# Interface variants of a nanobody against SAS1032

The starting design was a 124-residue nanobody (VHH) modelled on a mostly helical surface of the UPF0223 protein SAS1032 from Staphylococcus aureus.

Target sequence: MEYEYPIDLDWSNEEMISVINFFNHVEKYYESGVTAGDFMGAYKRFKEIVPAKAEEKQIFNTFEKSSGYNSYKAVQDVKTHSEEQRVTAKK

Starting design: EVQLLESGGGEVQPGGSLRLSCAASGFTISDYFMSWYRQAPGKQREWVSIIFWFGLTYYAESVKGRFTISRDNAKNTLYLQMSSLRAEDTAVYYCARIKDGPGVSTQPSSVDYWGQGTLVTVKP

Predicted complex (target, then binder):
């Protein structure tokens, strides 16, 4: 499956790769599951790049529009688990 | 056992083209981020291009517009199509599998398996 990712031309190579990595963890959460530690680590790096909640919401909405995956719900679900737990989308 | 076997290197004139191949075994190539790196004599290994899990591609500025990374999932093979080659493109080119995990970067420390490399020489 191939999805269109939100892209900001102002991001460096490292920032773009980190943002894509986070969304790949959201995809894994919905498709096969992730460890909570890996997911939250990827999210932490994403927040270093996109610290403002308004911009985060816009980027999450853009990704959901193309993929159908709700990144916000994924973060909220994974956040309640210990690092070693494997977490998969509930429905 | 994970193996990455590069081929397709050789000598070429400036402005010429080459296609590098990397046959992967021991894993499914589409399950990983895959990358090309290169190392010129006396220099550090540098990132060239990456293909992400869902097929998105990204390039170092020095090769953007001239190189194309792709893969053939049925053959489990990664490719680098190089065109408009320049003398500064002379290097050993390495196929690389990127570690799974929370952090991914263009640094070589993000790589868990390297190929042996294939030499590309662009003659003056």
């Amino acid at each position: 499956m191939e999805y269109e990712y939100p892209i900001d031309l102002d991001w460096s190579n490292e920032e773009m790769i980190s943002v894509i990595n986070f969304f790949n963890h959201v995809e894994k959460y919905y498709e096969s599951g992730v460890t909570a530690g890996d997911f939250m680590g990827a999210y932490k790096r994403f927040k270093e790049i996109v610290p403002a909640k308004a911009e985060e919401k816009q980027i999450f909405n853009t990704f959901e529009k193309s993929s159908g995956y709700n990144s916000y719900k994924a973060v909220q679900d994974v956040k309640t688990h210990s690092e070693e737990q494997r977490v998969t989308a509930k429905k | 056992e994970v193996q990455l076997l590069e081929s397709g290197g050789g000598e070429v004139q400036p402005g010429g083209s080459l296609r590098l191949s990397c046959a992967a075994s021991g894993f499914t190539i589409s399950d990983y981020f895959m990358s090309w790196y290169r190392q010129a004599p006396g220099k550090q290994r540098e990132w060239v291009s990456i293909i992400f899990w869902f097929g998105l591609t990204y390039y170092a500025e020095s090769v953007k517009g001239r190189f194309t990374i792709s893969r053939d999932n049925a053959k489990n093979t990664l490719y680098l199509q190089m065109s408009s080659l320049r003398a500064e493109d002379t290097a050993v080119y390495y196929c690389a599998r990127i570690k799974d995990g929370p952090g991914v970067s263009t640094q070589p420390s993000s790589v868990d398996y390297w190929g042996q490399g294939t030499l590309v020489t662009v003659k003056p």

Residues are numbered sequentially along each chain, without an antibody numbering scheme. In CDR1, binder F33 lay against target N21 and N24. Binder F52, W53, F54, L56 and Y58 of CDR2 covered a helical stretch from target N13 to K28 and the loop residue Y5, while framework W47 met target N13. In CDR3, binder P102, V104 and T106 reached target E14, I17, N21, D38 and G41.

All structures and binding changes were computed predictions, and none was measured. Each candidate was made from, and compared with, the best design at that point, called the template.

## F52W

With F52W in the sequence, predicted affinity was lower. Binder F52 had rested on target I17 and I20, whereas the tryptophan variant could not be placed reliably. This hydrophobic patch may lack room for a larger ring.

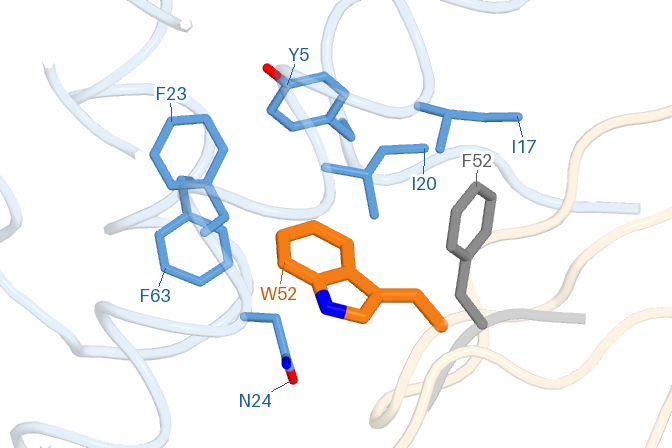
F52W near target I17, I20 and F23, with the old side chain in gray, the new one in orange and target residues in blue. Here and below, any dashes link polar atoms that lie close in one sampled model; only those that persist from model to model count as bonds in the text.

## F33Y

With F33Y, the binder was predicted to grip the target far better. The ring stayed against target N21 and N24 and gained a hydrogen bond to N21. The added hydroxyl probably satisfied the asparagine amide at no cost in packing. This candidate became the template.

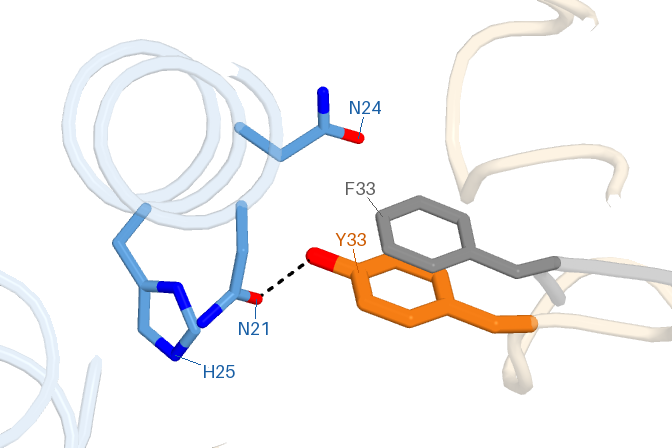
F33Y beside target N21, N24 and H25.

## Y58L

The candidate carrying Y58L roughly matched the template in modelled binding and was not retained. Leucine lost the hydrogen bond and packing with target N13, kept M16 and I17, and reached I20. Added hydrophobic contact may have offset the lost polar one.

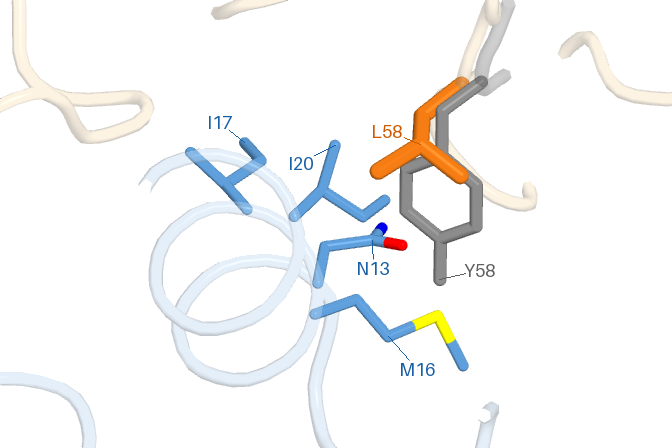
Y58L with target N13, M16, I17 and I20.

## T106Y

The T106Y variant's predicted interaction was far weaker than the template's. Binder T106 had lain against target E14, hydrogen bonding to it through both backbone and side chain. The variant had no dependable pose, possibly because tyrosine was too bulky for that close arrangement.

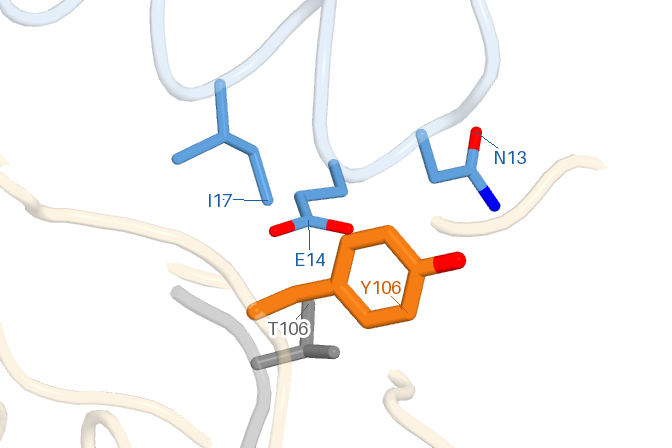
T106Y near target N13, E14 and I17.

## W53Y

Once W53Y was introduced, computed affinity was essentially unchanged, and tryptophan was kept. Tyrosine preserved the backbone hydrogen bond to target N24 and the packing on N24 and K28. It lost target H25, which bonded to the backbone of binder G101 instead. A smaller aromatic ring apparently sufficed.

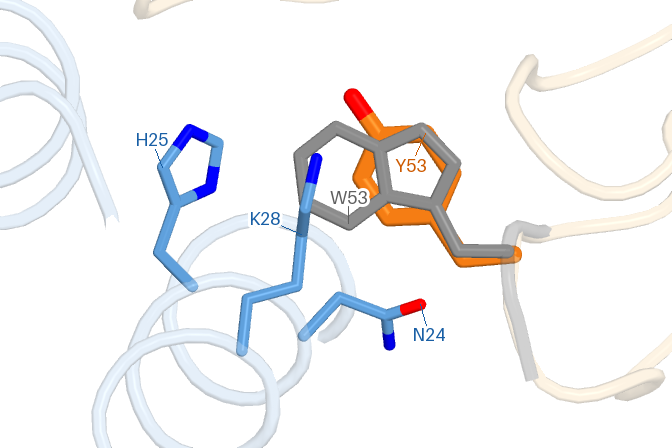
W53Y beside target N24, H25 and K28.

## Y33T, W53E and S105Y

With Y33T, W53E and S105Y, the binder was expected to hold the target far less well. The first two mutations removed rings that had covered target N21, N24, H25 and K28, while binder S105 had only grazed target E14. No reliable pose emerged. Lost aromatic packing was a plausible cause, though the three effects could not be separated.

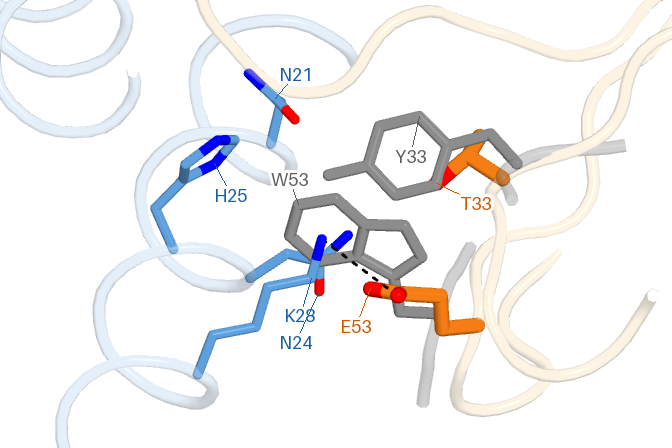
W53E and Y33T with target N21, N24, H25 and K28.

## F54G

The F54G candidate was about level with the template in predicted binding and was set aside. Glycine gave up the ring's contacts with target E27, K28 and E31, but target Y3 gained a hydrogen bond with the backbone of binder G55 and packing from binder L56. These shifts may have compensated, or the ring may have contributed little among charged neighbours.

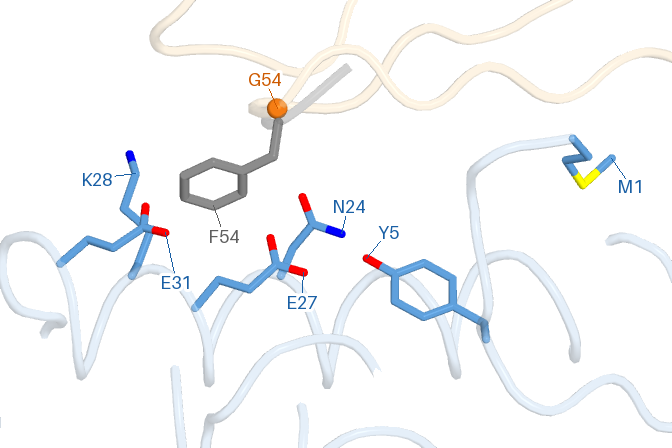
F54G near target N24, E27, K28 and E31.

## F54Q

The modelled interaction of the F54Q variant probably lost strength. Glutamine exchanged packing on target E27, K28 and E31 for a hydrogen bond to E31, and binder Y33 no longer packed against target N24. Because glycine had been tolerated, loss of the ring alone did not explain the result.

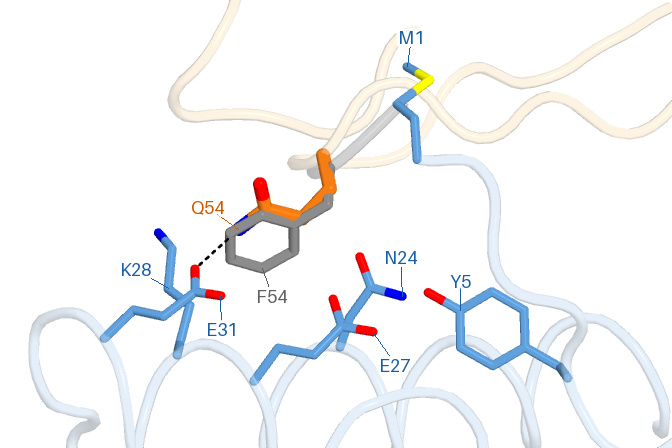
F54Q beside target E27, K28 and E31.

## Y58T

With Y58T in place, predicted affinity fell. Threonine touched only target I17, giving up M16 and the hydrogen bond to N13. Leucine had lost that bond without penalty, so threonine's shorter hydrophobic reach was the likelier cause.

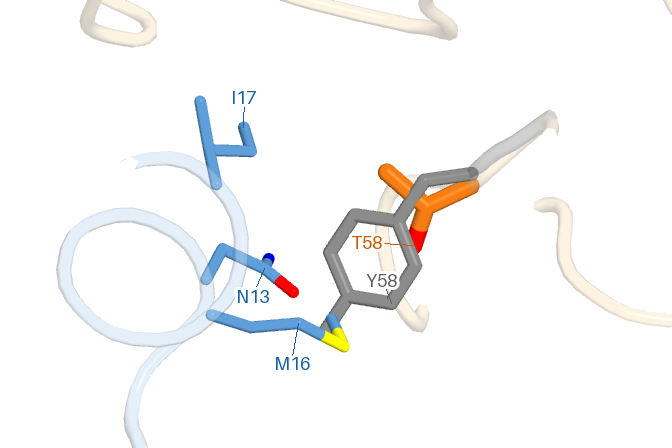
Y58T with target N13, M16 and I17.

## Y33L

Y33L gave the binder a far poorer predicted grip. Tyrosine had bonded to target N21 and lain against N21 and N24, whereas leucine merely brushed N21. A branched aliphatic side chain seemed a poor substitute for a flat, hydroxyl-bearing ring against these amides.

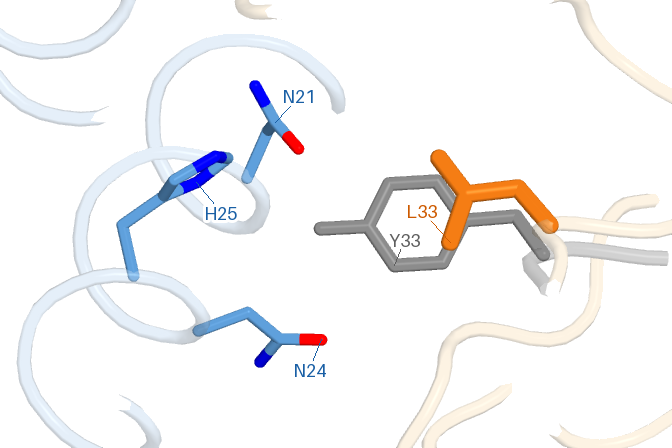
Y33L near target N21, N24 and H25.

## G103N

The binder carrying G103N slightly outperformed the template in computed binding and replaced it. In CDR3, glycine had made marginal contact with target N21, and asparagine extended this to G41 and R45. These contacts were too light to explain the gain clearly.

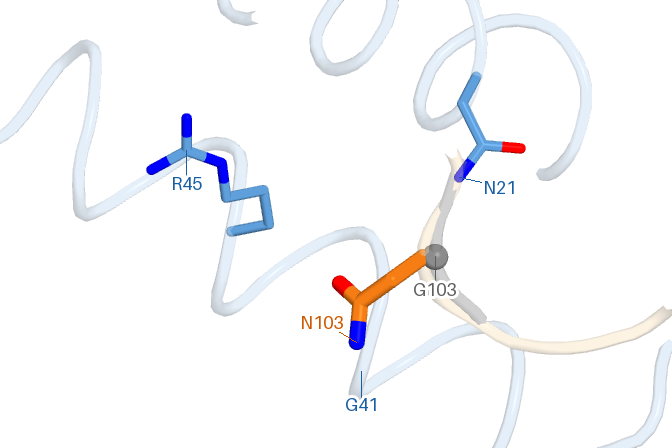
G103N with target N21, G41 and R45.

## W53R, V104I and S105T

The variant combining W53R, V104I and S105T lost much of its predicted binding strength. Arginine gave up the tryptophan's contacts with target N24 and H25 and put a positive charge beside K28. Binder I104 and T105 kept their predecessors' contacts. Repulsion and lost packing at position 53 were plausible causes, despite a new salt bridge from binder D100 to target K28, but no mutation was tested alone.

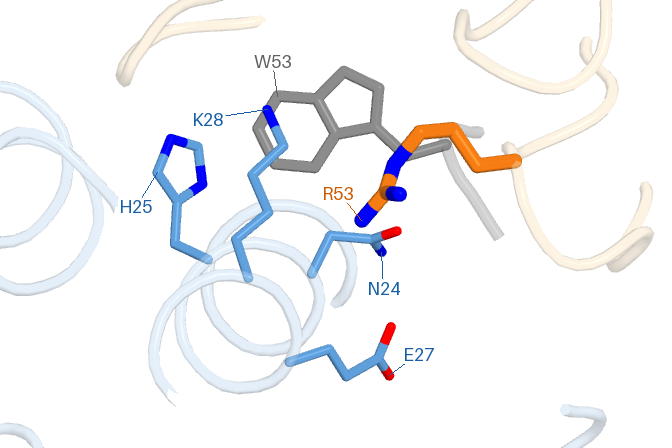
W53R beside target N24, H25, E27 and K28.

## F54K

Once F54K was in the sequence, expected affinity stayed about the same, and the template was kept. Lysine lay along target E27 and formed a salt bridge with E31, but left N24 and K28. Binder W47 lost its packing and binder W53 its backbone hydrogen bond, perhaps cancelling the benefit of paired charges.

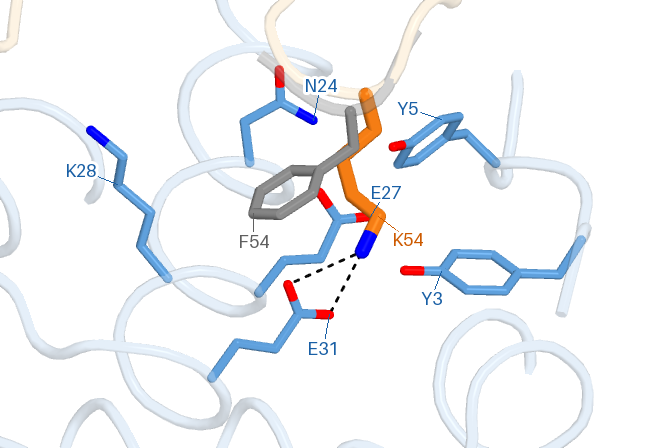
F54K near target N24, E27, K28 and E31.

## F52T, S105K and T106F

With F52T, S105K and T106F, the modelled grip was far worse. The mutations removed the ring covering target I17 and I20, replaced a peripheral serine and eliminated the hydroxyl bonded to target E14. The complex could not be modelled with confidence, and changes at either or both contact sites may have been responsible.

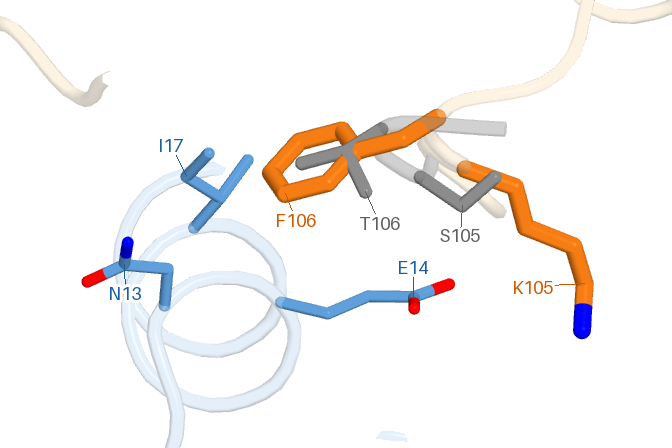
T106F and S105K with target N13, E14 and I17.

## L56F, Y58L and Q107D

The candidate carrying L56F, Y58L and Q107D slightly surpassed the template in predicted binding, and all three mutations were carried forward. Binder F56 kept target Y5 and I20 and added I7. Binder L58 again traded target N13 for I20, and position 107 still only skimmed target E14. Broader hydrophobic coverage may have helped, but no single mutation could be credited.

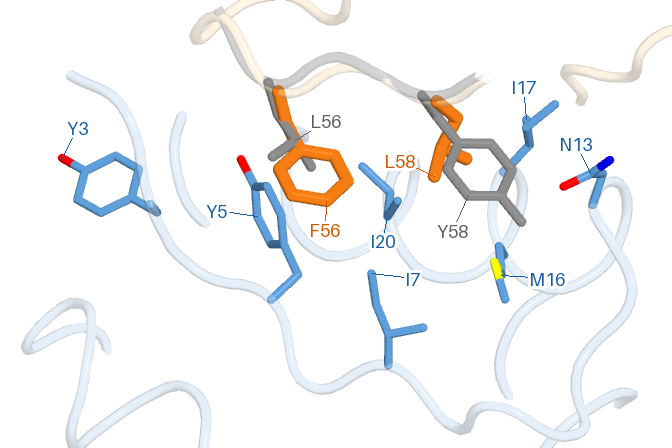
Y58L and L56F with target Y5, I7, N13, M16, I17 and I20.

## F56A

The F56A variant kept roughly the template's computed binding strength and was not adopted. Alanine retained target Y5 but lost I7 and I20, while the backbone of binder Y59 gained a hydrogen bond to target N13. A large side chain therefore seemed dispensable at position 56.

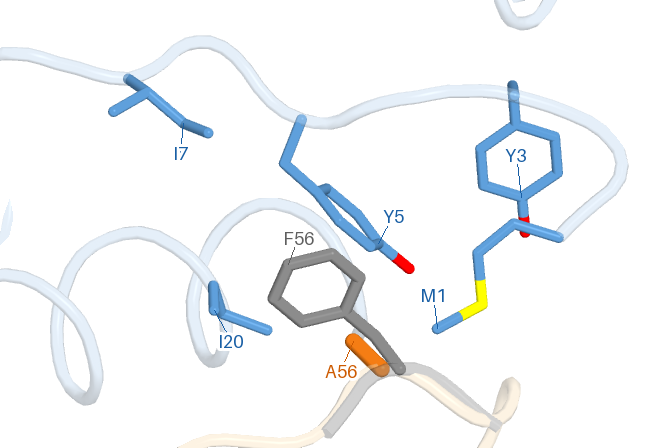
F56A near target Y5, I7 and I20.

## W53Y, F54N and F56D

With W53Y, F54N and F56D together, predicted affinity was lower. Binder Y53 hydrogen bonded to target K28, and binder N54 to target Y5 and the Y3 backbone. However, binder D56 lost target I7 and I20, and binder L58 lost target I17 and I20. A carboxylate may have suited this hydrophobic patch poorly, although its effect was not isolated.

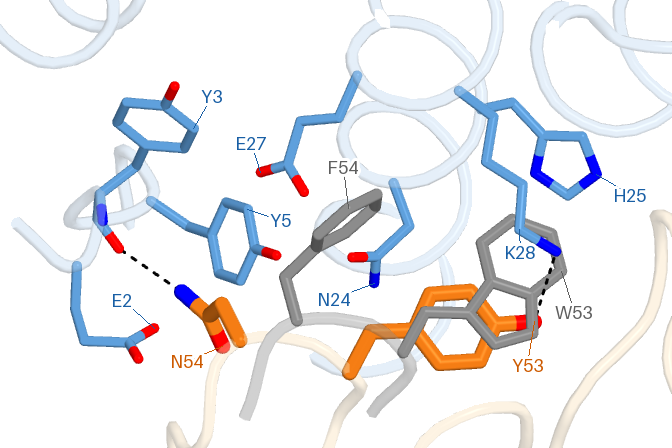
F54N and W53Y with target Y3, Y5, N24 and K28.

## F54E

With F54E, the binder was predicted to hold the target less well. Glutamate abandoned the ring's packing on target N24, E27, K28 and E31 and rested on Y3. Its charge lay close to target E27 and E31, making repulsion a likely explanation.

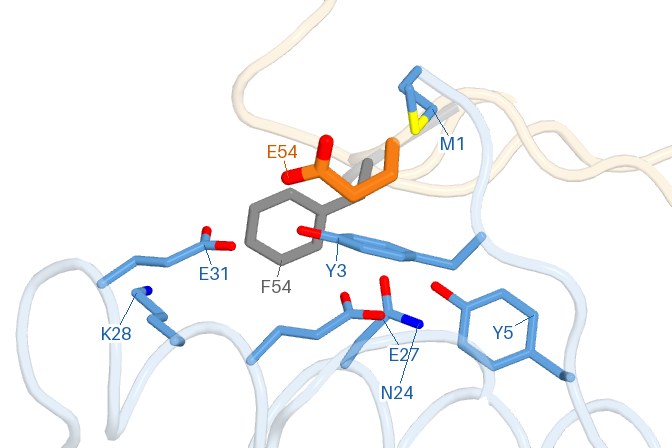
F54E beside target Y3, E27 and E31.

## F54K on the updated template

Carrying F54K alongside F56, L58 and D107, the binder slightly outperformed the template in modelled binding, and the mutation was kept. Lysine again lay along target E27 and formed a salt bridge with E31, while binder Y33 again gained a hydrogen bond to target N24. Complementary charge probably helped. Binder W47 lost no packing this time, though the contacts did not firmly explain the difference from the earlier neutral result.

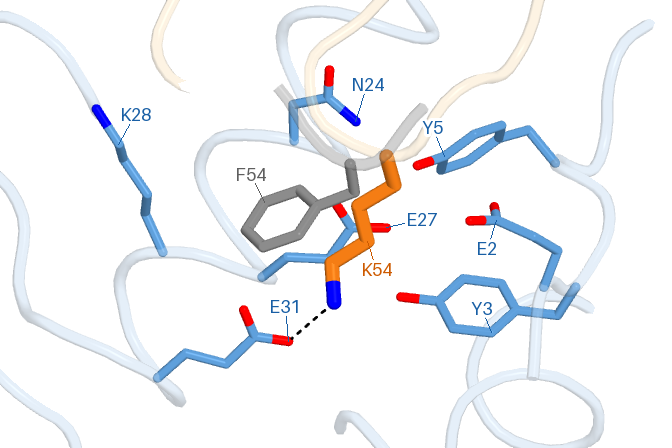
F54K with target N24, E27, K28 and E31.

## The resulting design

Best-ranked sequence: EVQLLESGGGEVQPGGSLRLSCAASGFTISDYYMSWYRQAPGKQREWVSIIFWKGFTLYAESVKGRFTISRDNAKNTLYLQMSSLRAEDTAVYYCARIKDGPNVSTDPSSVDYWGQGTLVTVKP

This design carried F33Y, F54K, L56F, Y58L, G103N and Q107D. It was predicted to bind far better than the starting design, and its interface was modelled with confidence.

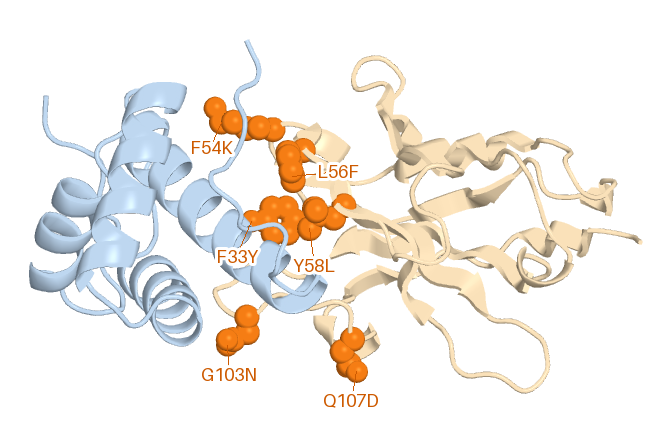
The whole final complex, with the target in pale blue, the binder in pale orange and side chains that differ from the start as orange spheres.

## What the target asked of a binder

The predictions most clearly favored tyrosine at binder position 33, where it packed on target N21 and N24 and hydrogen bonded to them. They also favored keeping phenylalanine at 52 over target I17 and I20, an aromatic ring at 53 against target N24 and K28, and a small hydrogen-bonding threonine at 106 facing target E14. Binder position 58 did best with enough reach to cover target M16 and I17, which tyrosine and leucine both supplied.

Binder positions 54 and 56 were more permissive. Lysine at 54, beside target E27 and E31, offered at most a slight predicted advantage, and 56 accepted leucine, phenylalanine or alanine.

The predictions disfavored tryptophan at binder position 52, tyrosine at 106, leucine at 33, threonine at 58, and glutamate or probably glutamine at 54. Either charge at 53 and aspartate at 56 also appeared unfavorable, though that evidence came only from combined mutations.